# A minibinder for a PBECR2 nuclease fold protein

The surface this binder covers is made of several strands, their neighbouring loops and one side of a helix. It belongs to a PBECR2 nuclease fold domain-containing protein from Sedimentibacter, and the sequence shown may be a single domain of it. All structures and binding outcomes here come from computation, not measurement.

Target sequence: MSEKFDIDNVVENVYELGLLKLSIIELLGIEAQESKILISKDKITYTKKHCKDYSCYDEFKLHTEAAPEIIESPDYVGIHPKGDSIVFIKEISKNVLVAVRLSNTDKKWVKTIYPITDAKLNNYIRSGRLKKVDK

Starting binder, 83 residues: QIRLSEDELQDLKDDLREALDHFIRTGSFSFFRRKARRSPAFRRFFRLFRRFYRRNPSSSSSEYALYDIFSRGWEEFKRRYLQ

Structure prediction before any mutation:
């Protein structure tokens, strides 16, 4: 985990958030290799569009900066319906989804971070697109 | 056409970054060149990236140096072609 992920003090172009672990790859049944999960400076800026999905900036900040924890110890993982990303989901206070772009490299880039409703989470579970991660 | 939505801009940048990751892994621009044949945006960015890459003697010291060069190339690409 990076102790440096502070969305209000972004000085580097790239932050390492965690690892796409072999255990997750095997659970998902996908053709991929263990990979660093990274976020770019401009993606941190871009994800601020989701501030409106929270009650206040501090709630948005808390949930967004939880991305390393969500990646490290997700409650659920899956493949996005479009097939282009891996999703990591964990309940912080709200359920937060971290979408990570699939690639044929050893780098996976965060695509988006946003809260999801219990109804949407349940829909993903019922569709069979999510795997529960046992800790 | 002359403008990309925020989402389209992010998708383009993601595609370009993936091409950089292929170069980092293989040492070859072949993935970039294949994309550049089909995309003027890739071709224009690739020219800028190579220029900055050649000018920076520390580019081989770490992959993070390459991501810094990528960021410089992207800002110049936006300035030249998207504004």
């Amino acid at each position: 985990m990076s102790e440096k992920f502070d969305i209000d003090n972004v000085v580097e172009n790239v932050y390492e958030l965690g690892l796409l672990k072999l255990s997750i790859i095997e659970l998902l049944g996908i053709e991929a290799q263990e990979s660093k999960i990274l976020i770019s400076k401009d993606k941190i800026t871009y994800t601020k569009k989701h501030c409106k999905d929270y009650s206040c900036y501090d709630e948005f900040k808390l949930h967004t900066e939880a991305a390393p924890e969500i990646i490290e110890s997700p409650d659920y993982v899956g493949i996005h319906p479009k097939g282009d990303s891996i999703v990591f989901i964990k309940e912080i206070s709200k359920n937060v989804l971290v979408a990570v772009r699939l690639s044929n490299t050893d780098k996976k880039w965060v695509k988006t971070i946003y809260p999801i409703t219990d109804a949407k989470l349940n829909n993903y579970i019922r569709s069979g697109r999510l795997k529960k991660v046992d800790k | 056409q002359i403008r990309l939505s925020e989402d389209e801009l992010q998708d383009l940048k993601d595609d370009l970054r993936e091409a950089l990751d292929h170069f980092i892994r293989t040492g070859s621009f072949s993935f970039f060149r294949r994309k550049a044949r089909r995309s003027p945006a890739f071709r224009r960015f690739f020219r800028l990236f190579r220029r900055f890459y050649r000018r920076n003697p520390s580019s081989s010291s770490s992959e993070y140096a390459l991501y810094d060069i990528f960021s410089r190339g992207w800002e110049e690409f936006k300035r030249r072609y998207l504004q």

Binder helix 1 runs from the target's helix, around Y46, past strand residues R101 and W109 to the loop holding T105. Binder helix 4 meets the target's N13, V14, K36, K107 and W109.

Each mutant is compared with the template, the best design so far, which at first is the starting binder. Substitutions are always in the binder. They come in pairs, so an outcome belongs to both together.

## Acidic and polar contacts of helices 1 and 4

Would the E63Q, D68S mutant bind less well than the template? Yes, far less well, by prediction. In helix 4, E63 forms salt bridges with the target's K36 and K107, while neutral Q63 only hydrogen-bonds to K107. S68 keeps the hydrogen bond that D68 makes to the target's N13. Lost charge pairing is a plausible cause, though the substitution at 68 may contribute.

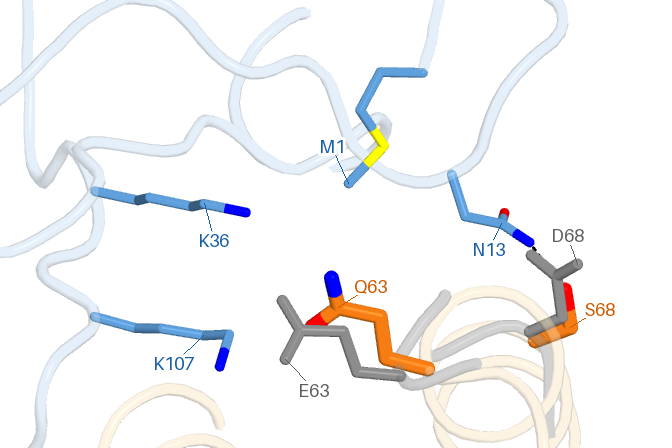
E63Q and D68S near target N13, K36 and K107, with old side chains in gray, new ones in orange and target residues in blue. Each close-up shows one of several predicted models, with close polar atoms joined by dashes; the text counts only contacts that most of the models share.

Should we expect E18N with Y67Q to leave binding intact, or change it? Change it, much for the worse. In the template, E18 of helix 1 pairs with the target's R101 and rests against S103, while Y67 of helix 4 lies on the target's V14 and W109. The mutant cannot be placed reliably, so its contacts are unknown. Removing a charge and an aromatic ring may weaken both helices' hold at once.

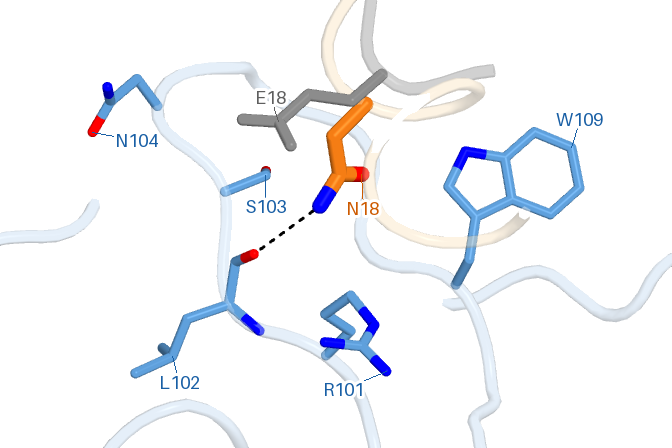
E18N with target R101, S103, N104 and W109.

How does the E6K, D15N mutant stack up against the template? Far behind it in predicted binding. Both positions are in helix 1, where E6 leans on the target's Y46 and D15 forms a salt bridge with R101. No dependable binding arrangement emerges for the mutant. Both substitutions make the binder more positive, which probably suits this lysine- and arginine-rich surface poorly.

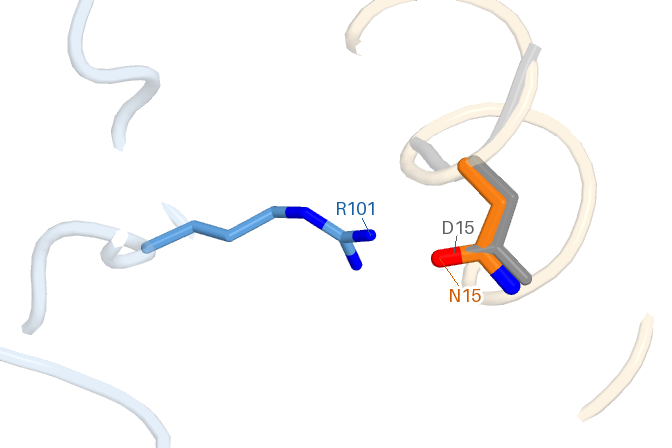
D15N beside target R101, with the mutant laid onto the template's pose.

## Helix 1, from the target's helix to its loop

Would R17L with R25K weaken binding? No, this mutant is predicted to bind better. Midway along helix 1, R17 hydrogen-bonds to the target's S40, pairs with D42 and lies against W109. L17 keeps only the W109 contact, a natural one for a hydrophobic side chain. Further along, R25 just grazes the target's N104 and T105, whereas K25 hydrogen-bonds to the N104 backbone.

Elsewhere, binder Y67 gains contact with the target's L38 and binder K78 pairs with D42, while E18 leaves S103. The gain may come from either substitution or from these adjustments. Both substitutions are carried forward in the new template.

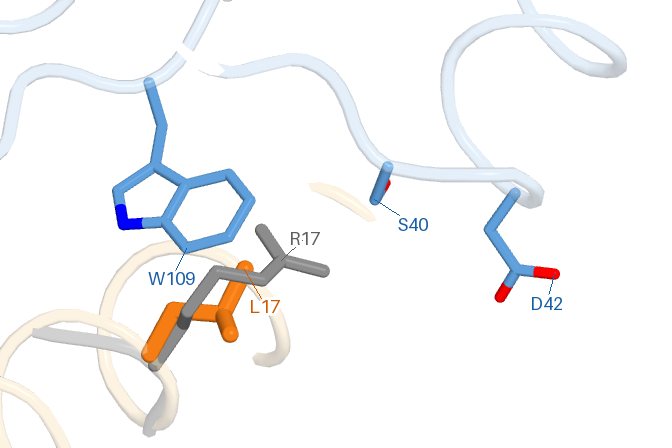
R17L with target S40, D42 and W109.

Should we expect E6W and L17V to change binding? Yes, and sharply for the worse. W6 touches the target's T45 as well as Y46, the residue E6 rests on. V17 still meets W109, but binder Y67 loses L38. Valine is shorter than leucine and less suited to a helix, and tryptophan removes a negative charge. Either could outweigh the wider contact at position 6.

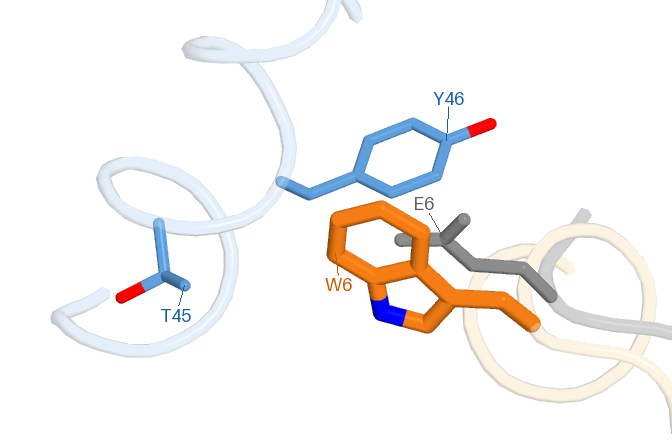
E6W with target T45 and Y46.

Where does the D7N, Q10R mutant stand against the template? Far behind it, the prediction says. Early in helix 1, D7 hydrogen-bonds to the target's Y46 and pairs with K49, while Q10 hydrogen-bonds to K43 and rests on Y46. The mutant's position on the target is too uncertain to read contacts from. Asparagine cannot form a salt bridge, and arginine might be repelled by K43.

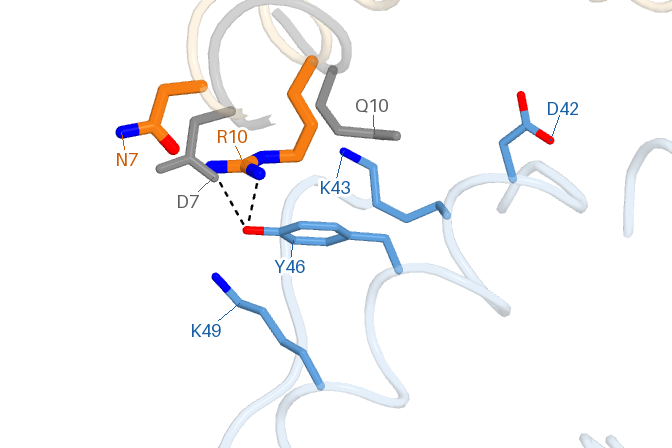
D7N and Q10R with target D42, K43, Y46 and K49.

Would the D21S, K78E mutant bind less well? Yes, that is the prediction. Like D21, S21 in helix 1 sits against the target's T105 and K107 and hydrogen-bonds to W109. In helix 4, E78 has no stable partner, whereas K78 pairs with the target's D42. Among other shifts, binder E18 trades its R101 salt bridge for a hydrogen bond to S103, and Y67 loses L38. Reversing the charge near D42 may be costly, as may removing an acid near K107.

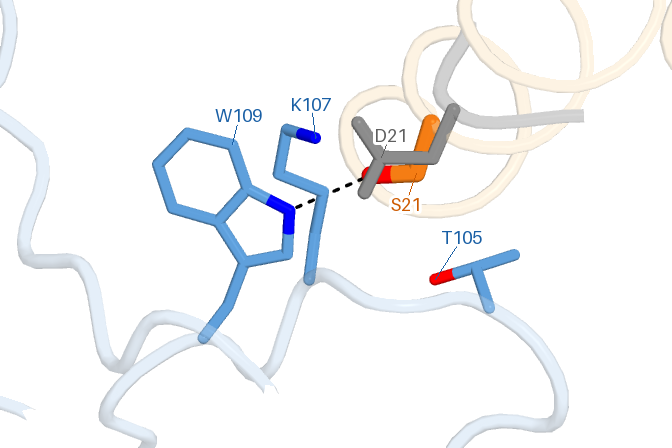
D21S with target T105, K107 and W109.

Should we expect D11S with L17M to leave binding intact? No, it is predicted to become far worse. In helix 1, S11 only brushes the target's R101, as D11 does, and M17 lies on W109, as L17 does. These contacts do not explain the drop. Methionine's flexibility and the lost negative charge are both possible causes.

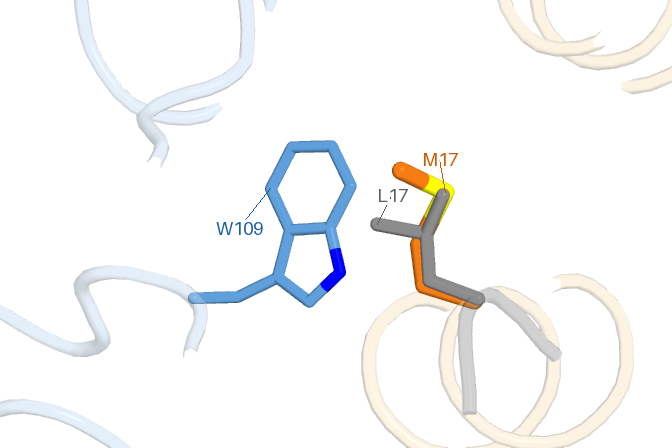
L17M beside target W109.

How does the E18D, K25T mutant compare with the template? It falls far behind in computed binding. In the template, E18 reaches the target's R101 and K25 reaches the N104 backbone. The model finds no trustworthy placement for the mutant. Aspartate keeps the charge but is shorter, and threonine is both short and neutral, so reach may matter at this end of helix 1.

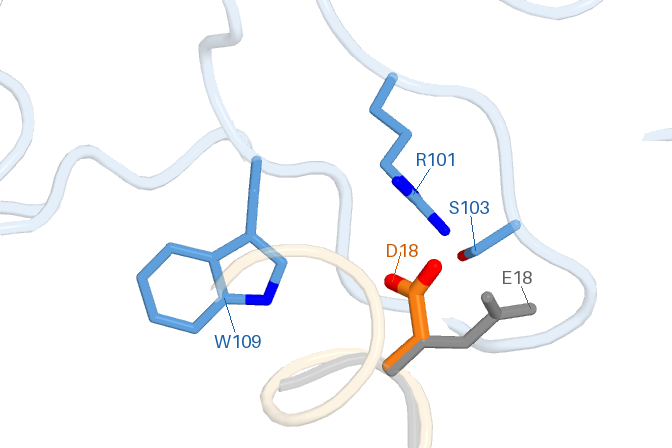
E18D with target R101, S103 and W109, the mutant laid onto the template's pose.

## The strand face and its bordering loops

Would D14L with S71F bind less well than the template? No, it is predicted to bind better. In helix 1, D14 pairs with the target's K43 and touches R101. L14 gives up that salt bridge and settles against R101, W109 and K111. Arginine and lysine have long hydrocarbon stems, so with tryptophan they can offer a nonpolar surface despite their charged tips.

In helix 4, S71 touches the target's N13, and the larger F71 extends to S40 as well. Binder D11 gains a salt bridge with R101 as E18 loses its own. Broader packing probably helps, though neither substitution can be credited alone. Both join the template.

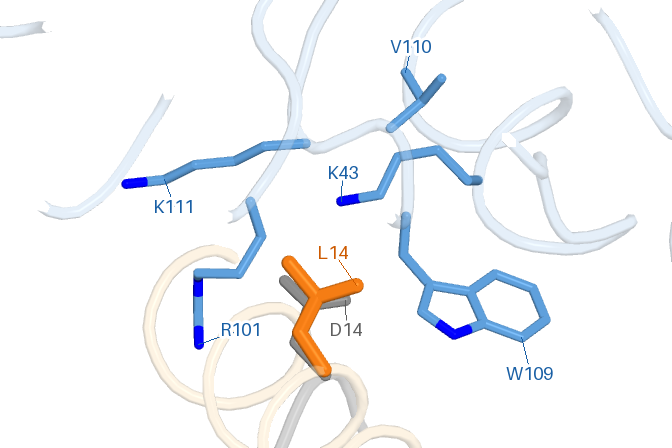
D14L with target K43, R101, W109 and K111.

Should we expect S5T and D21V to preserve binding, or alter it? Alter it, and much for the worse. Binder position 5 is in a loop and has no lasting target contact with either residue. V21 touches the target's T105, K107 and W109 but cannot make D21's hydrogen bond to W109. Binder D7 also loses its salt bridge with K49, D11 its pairing with R101, and K25 its bond to N104. Valine may fit this polar spot poorly, but S5T could act indirectly.

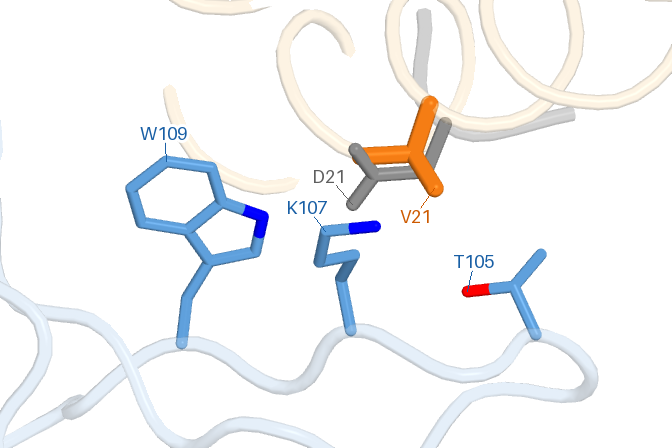
D21V with target T105, K107 and W109.

How does D21V stack up against the template when paired with Y64K? Behind it in predicted binding. V21 again lacks the hydrogen bond to the target's W109, and binder K25 again lets go of N104. In helix 4, Y64 rests on the target's V14, whereas K64 forms a salt bridge with the target's E12. Binder E63 loses K36, and Y67 loses L38. Both D21V mutants decline, which casts suspicion on valine without isolating it.

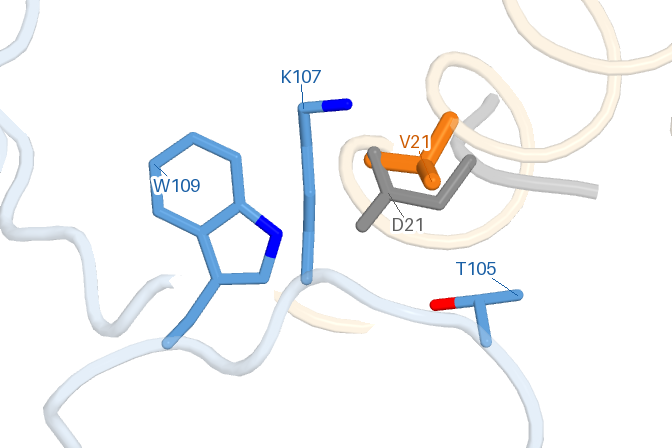
D21V, from the mutant that also carries Y64K, with target T105, K107 and W109.

Would the D21Q, W74R mutant bind less well? Yes, far less well in the model. Q21 hydrogen-bonds to the target's T105 instead of W109 and still touches K107. In helix 4, W74 has only a glancing contact with the target's D42, and R74 has no consistent one. Binder K13 loses its hydrogen bond to S40 and its packing on D42, and H22 leaves T105. Serine, valine and glutamine at 21 all remove a negative charge near K107, a possible common cause, although each comes with another substitution.

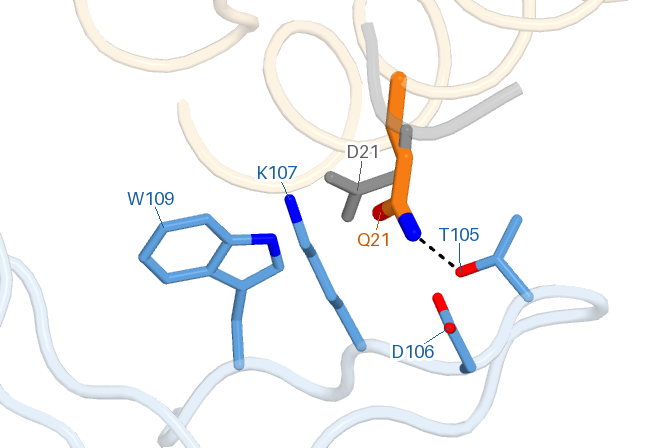
D21Q with target T105, D106, K107 and W109.

Should we expect L14F with L17F to change binding? Yes, for the worse. F14 keeps leucine's contacts with the target's R101, W109 and K111 and adds V110, while F17 stays on W109. Binder E18 gains a hydrogen bond to the N104 backbone. However, D7 loses its bonds to Y46 and K49, and Q10 no longer rests on Y46. The bulkier rings may push the start of helix 1 off the target's helix.

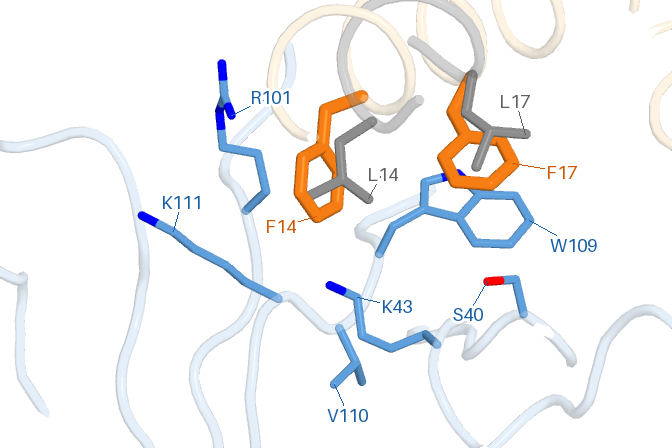
L14F and L17F with target R101, W109, V110 and K111.

How does the Q10V, K25Y mutant fare against the template? Its predicted binding is weaker. V10 stays on the target's Y46 but cannot make Q10's hydrogen bond to K43. Y25 replaces K25's bond to the N104 backbone with a hydrogen bond to the target's Q33 and contact with D106. Binder E18 regains its R101 salt bridge, while D7 loses its pairing with K49. The new contacts apparently do not make up for the lost ones.

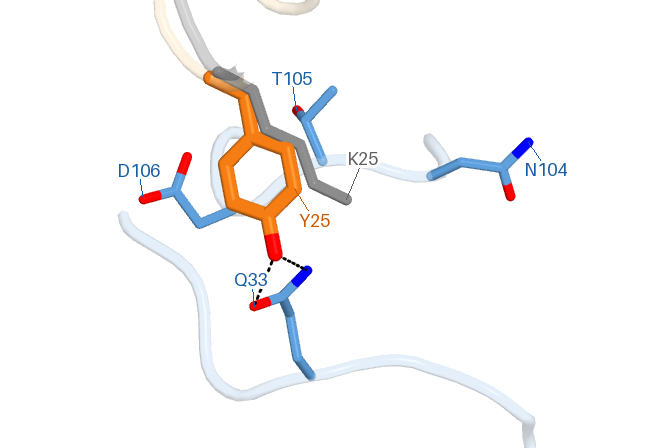
K25Y with target Q33, N104, T105 and D106.

Would L14Y with D15E bind less well than the template? Yes, it is predicted to. Y14 hydrogen-bonds to the target's S40 and touches K43, R101 and W109, but lacks L14's contact with K111. E15 keeps D15's charge yet holds no partner, so that salt bridge with R101 disappears. As in the L14F mutant, binder D7 loses its bonds to Y46 and K49, and Q10 its packing on Y46. The repeat suggests that a ring at 14 is too bulky.

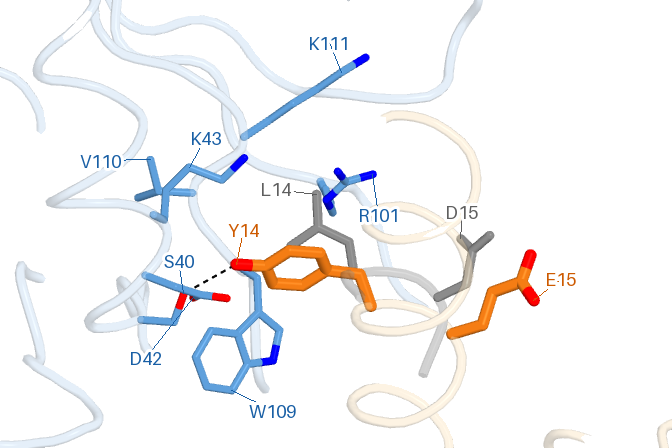
L14Y and D15E with target S40, K43, R101, W109 and K111.

## What the target wants from a binder

The best design carries D14L, R17L, R25K and S71F. It is predicted to bind far better than the starting binder, and its interface is modelled with confidence.

Final binder: QIRLSEDELQDLKLDLLEALDHFIKTGSFSFFRRKARRSPAFRRFFRLFRRFYRRNPSSSSSEYALYDIFFRGWEEFKRRYLQ

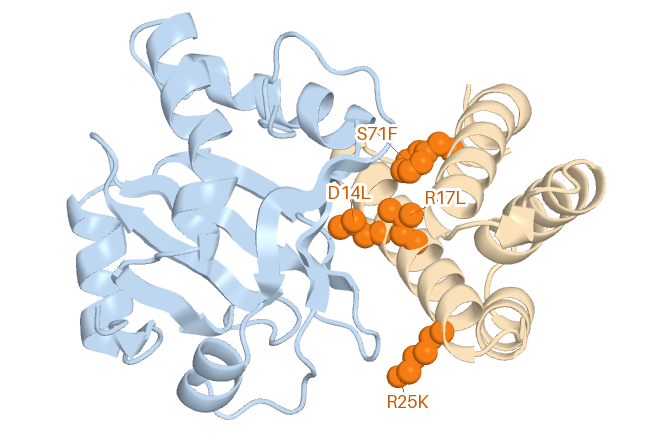
The final complex, with the target in pale blue, the binder in pale orange and side chains that differ from the start as orange spheres.

The predictions favor a nonpolar centre around the target's W109, with leucines at binder positions 14 and 17. Beside it, they favor aromatic residues on helix 4: Y64 on the target's V14, Y67 on V14, L38 and W109, and F71 on N13 and S40.

Around this centre, they favor acids facing the target's positive charges: D7 at K49, D11 and D15 at R101, E63 at K36 and K107, and D21 beside K107, hydrogen-bonded to W109. Long polar side chains complete the rim, with binder Q10 reaching K43, K13 pairing with D42, E18 resting on S103 and K25 reaching the N104 backbone.

The predictions argue against neutralizing those acids, changing side-chain length at 15 or 18, placing rings at 14, or replacing the leucine at 17. Because every mutant carries a pair of substitutions, these preferences are inferences. Throughout, a new local contact has to be weighed against what is lost along the rest of the interface.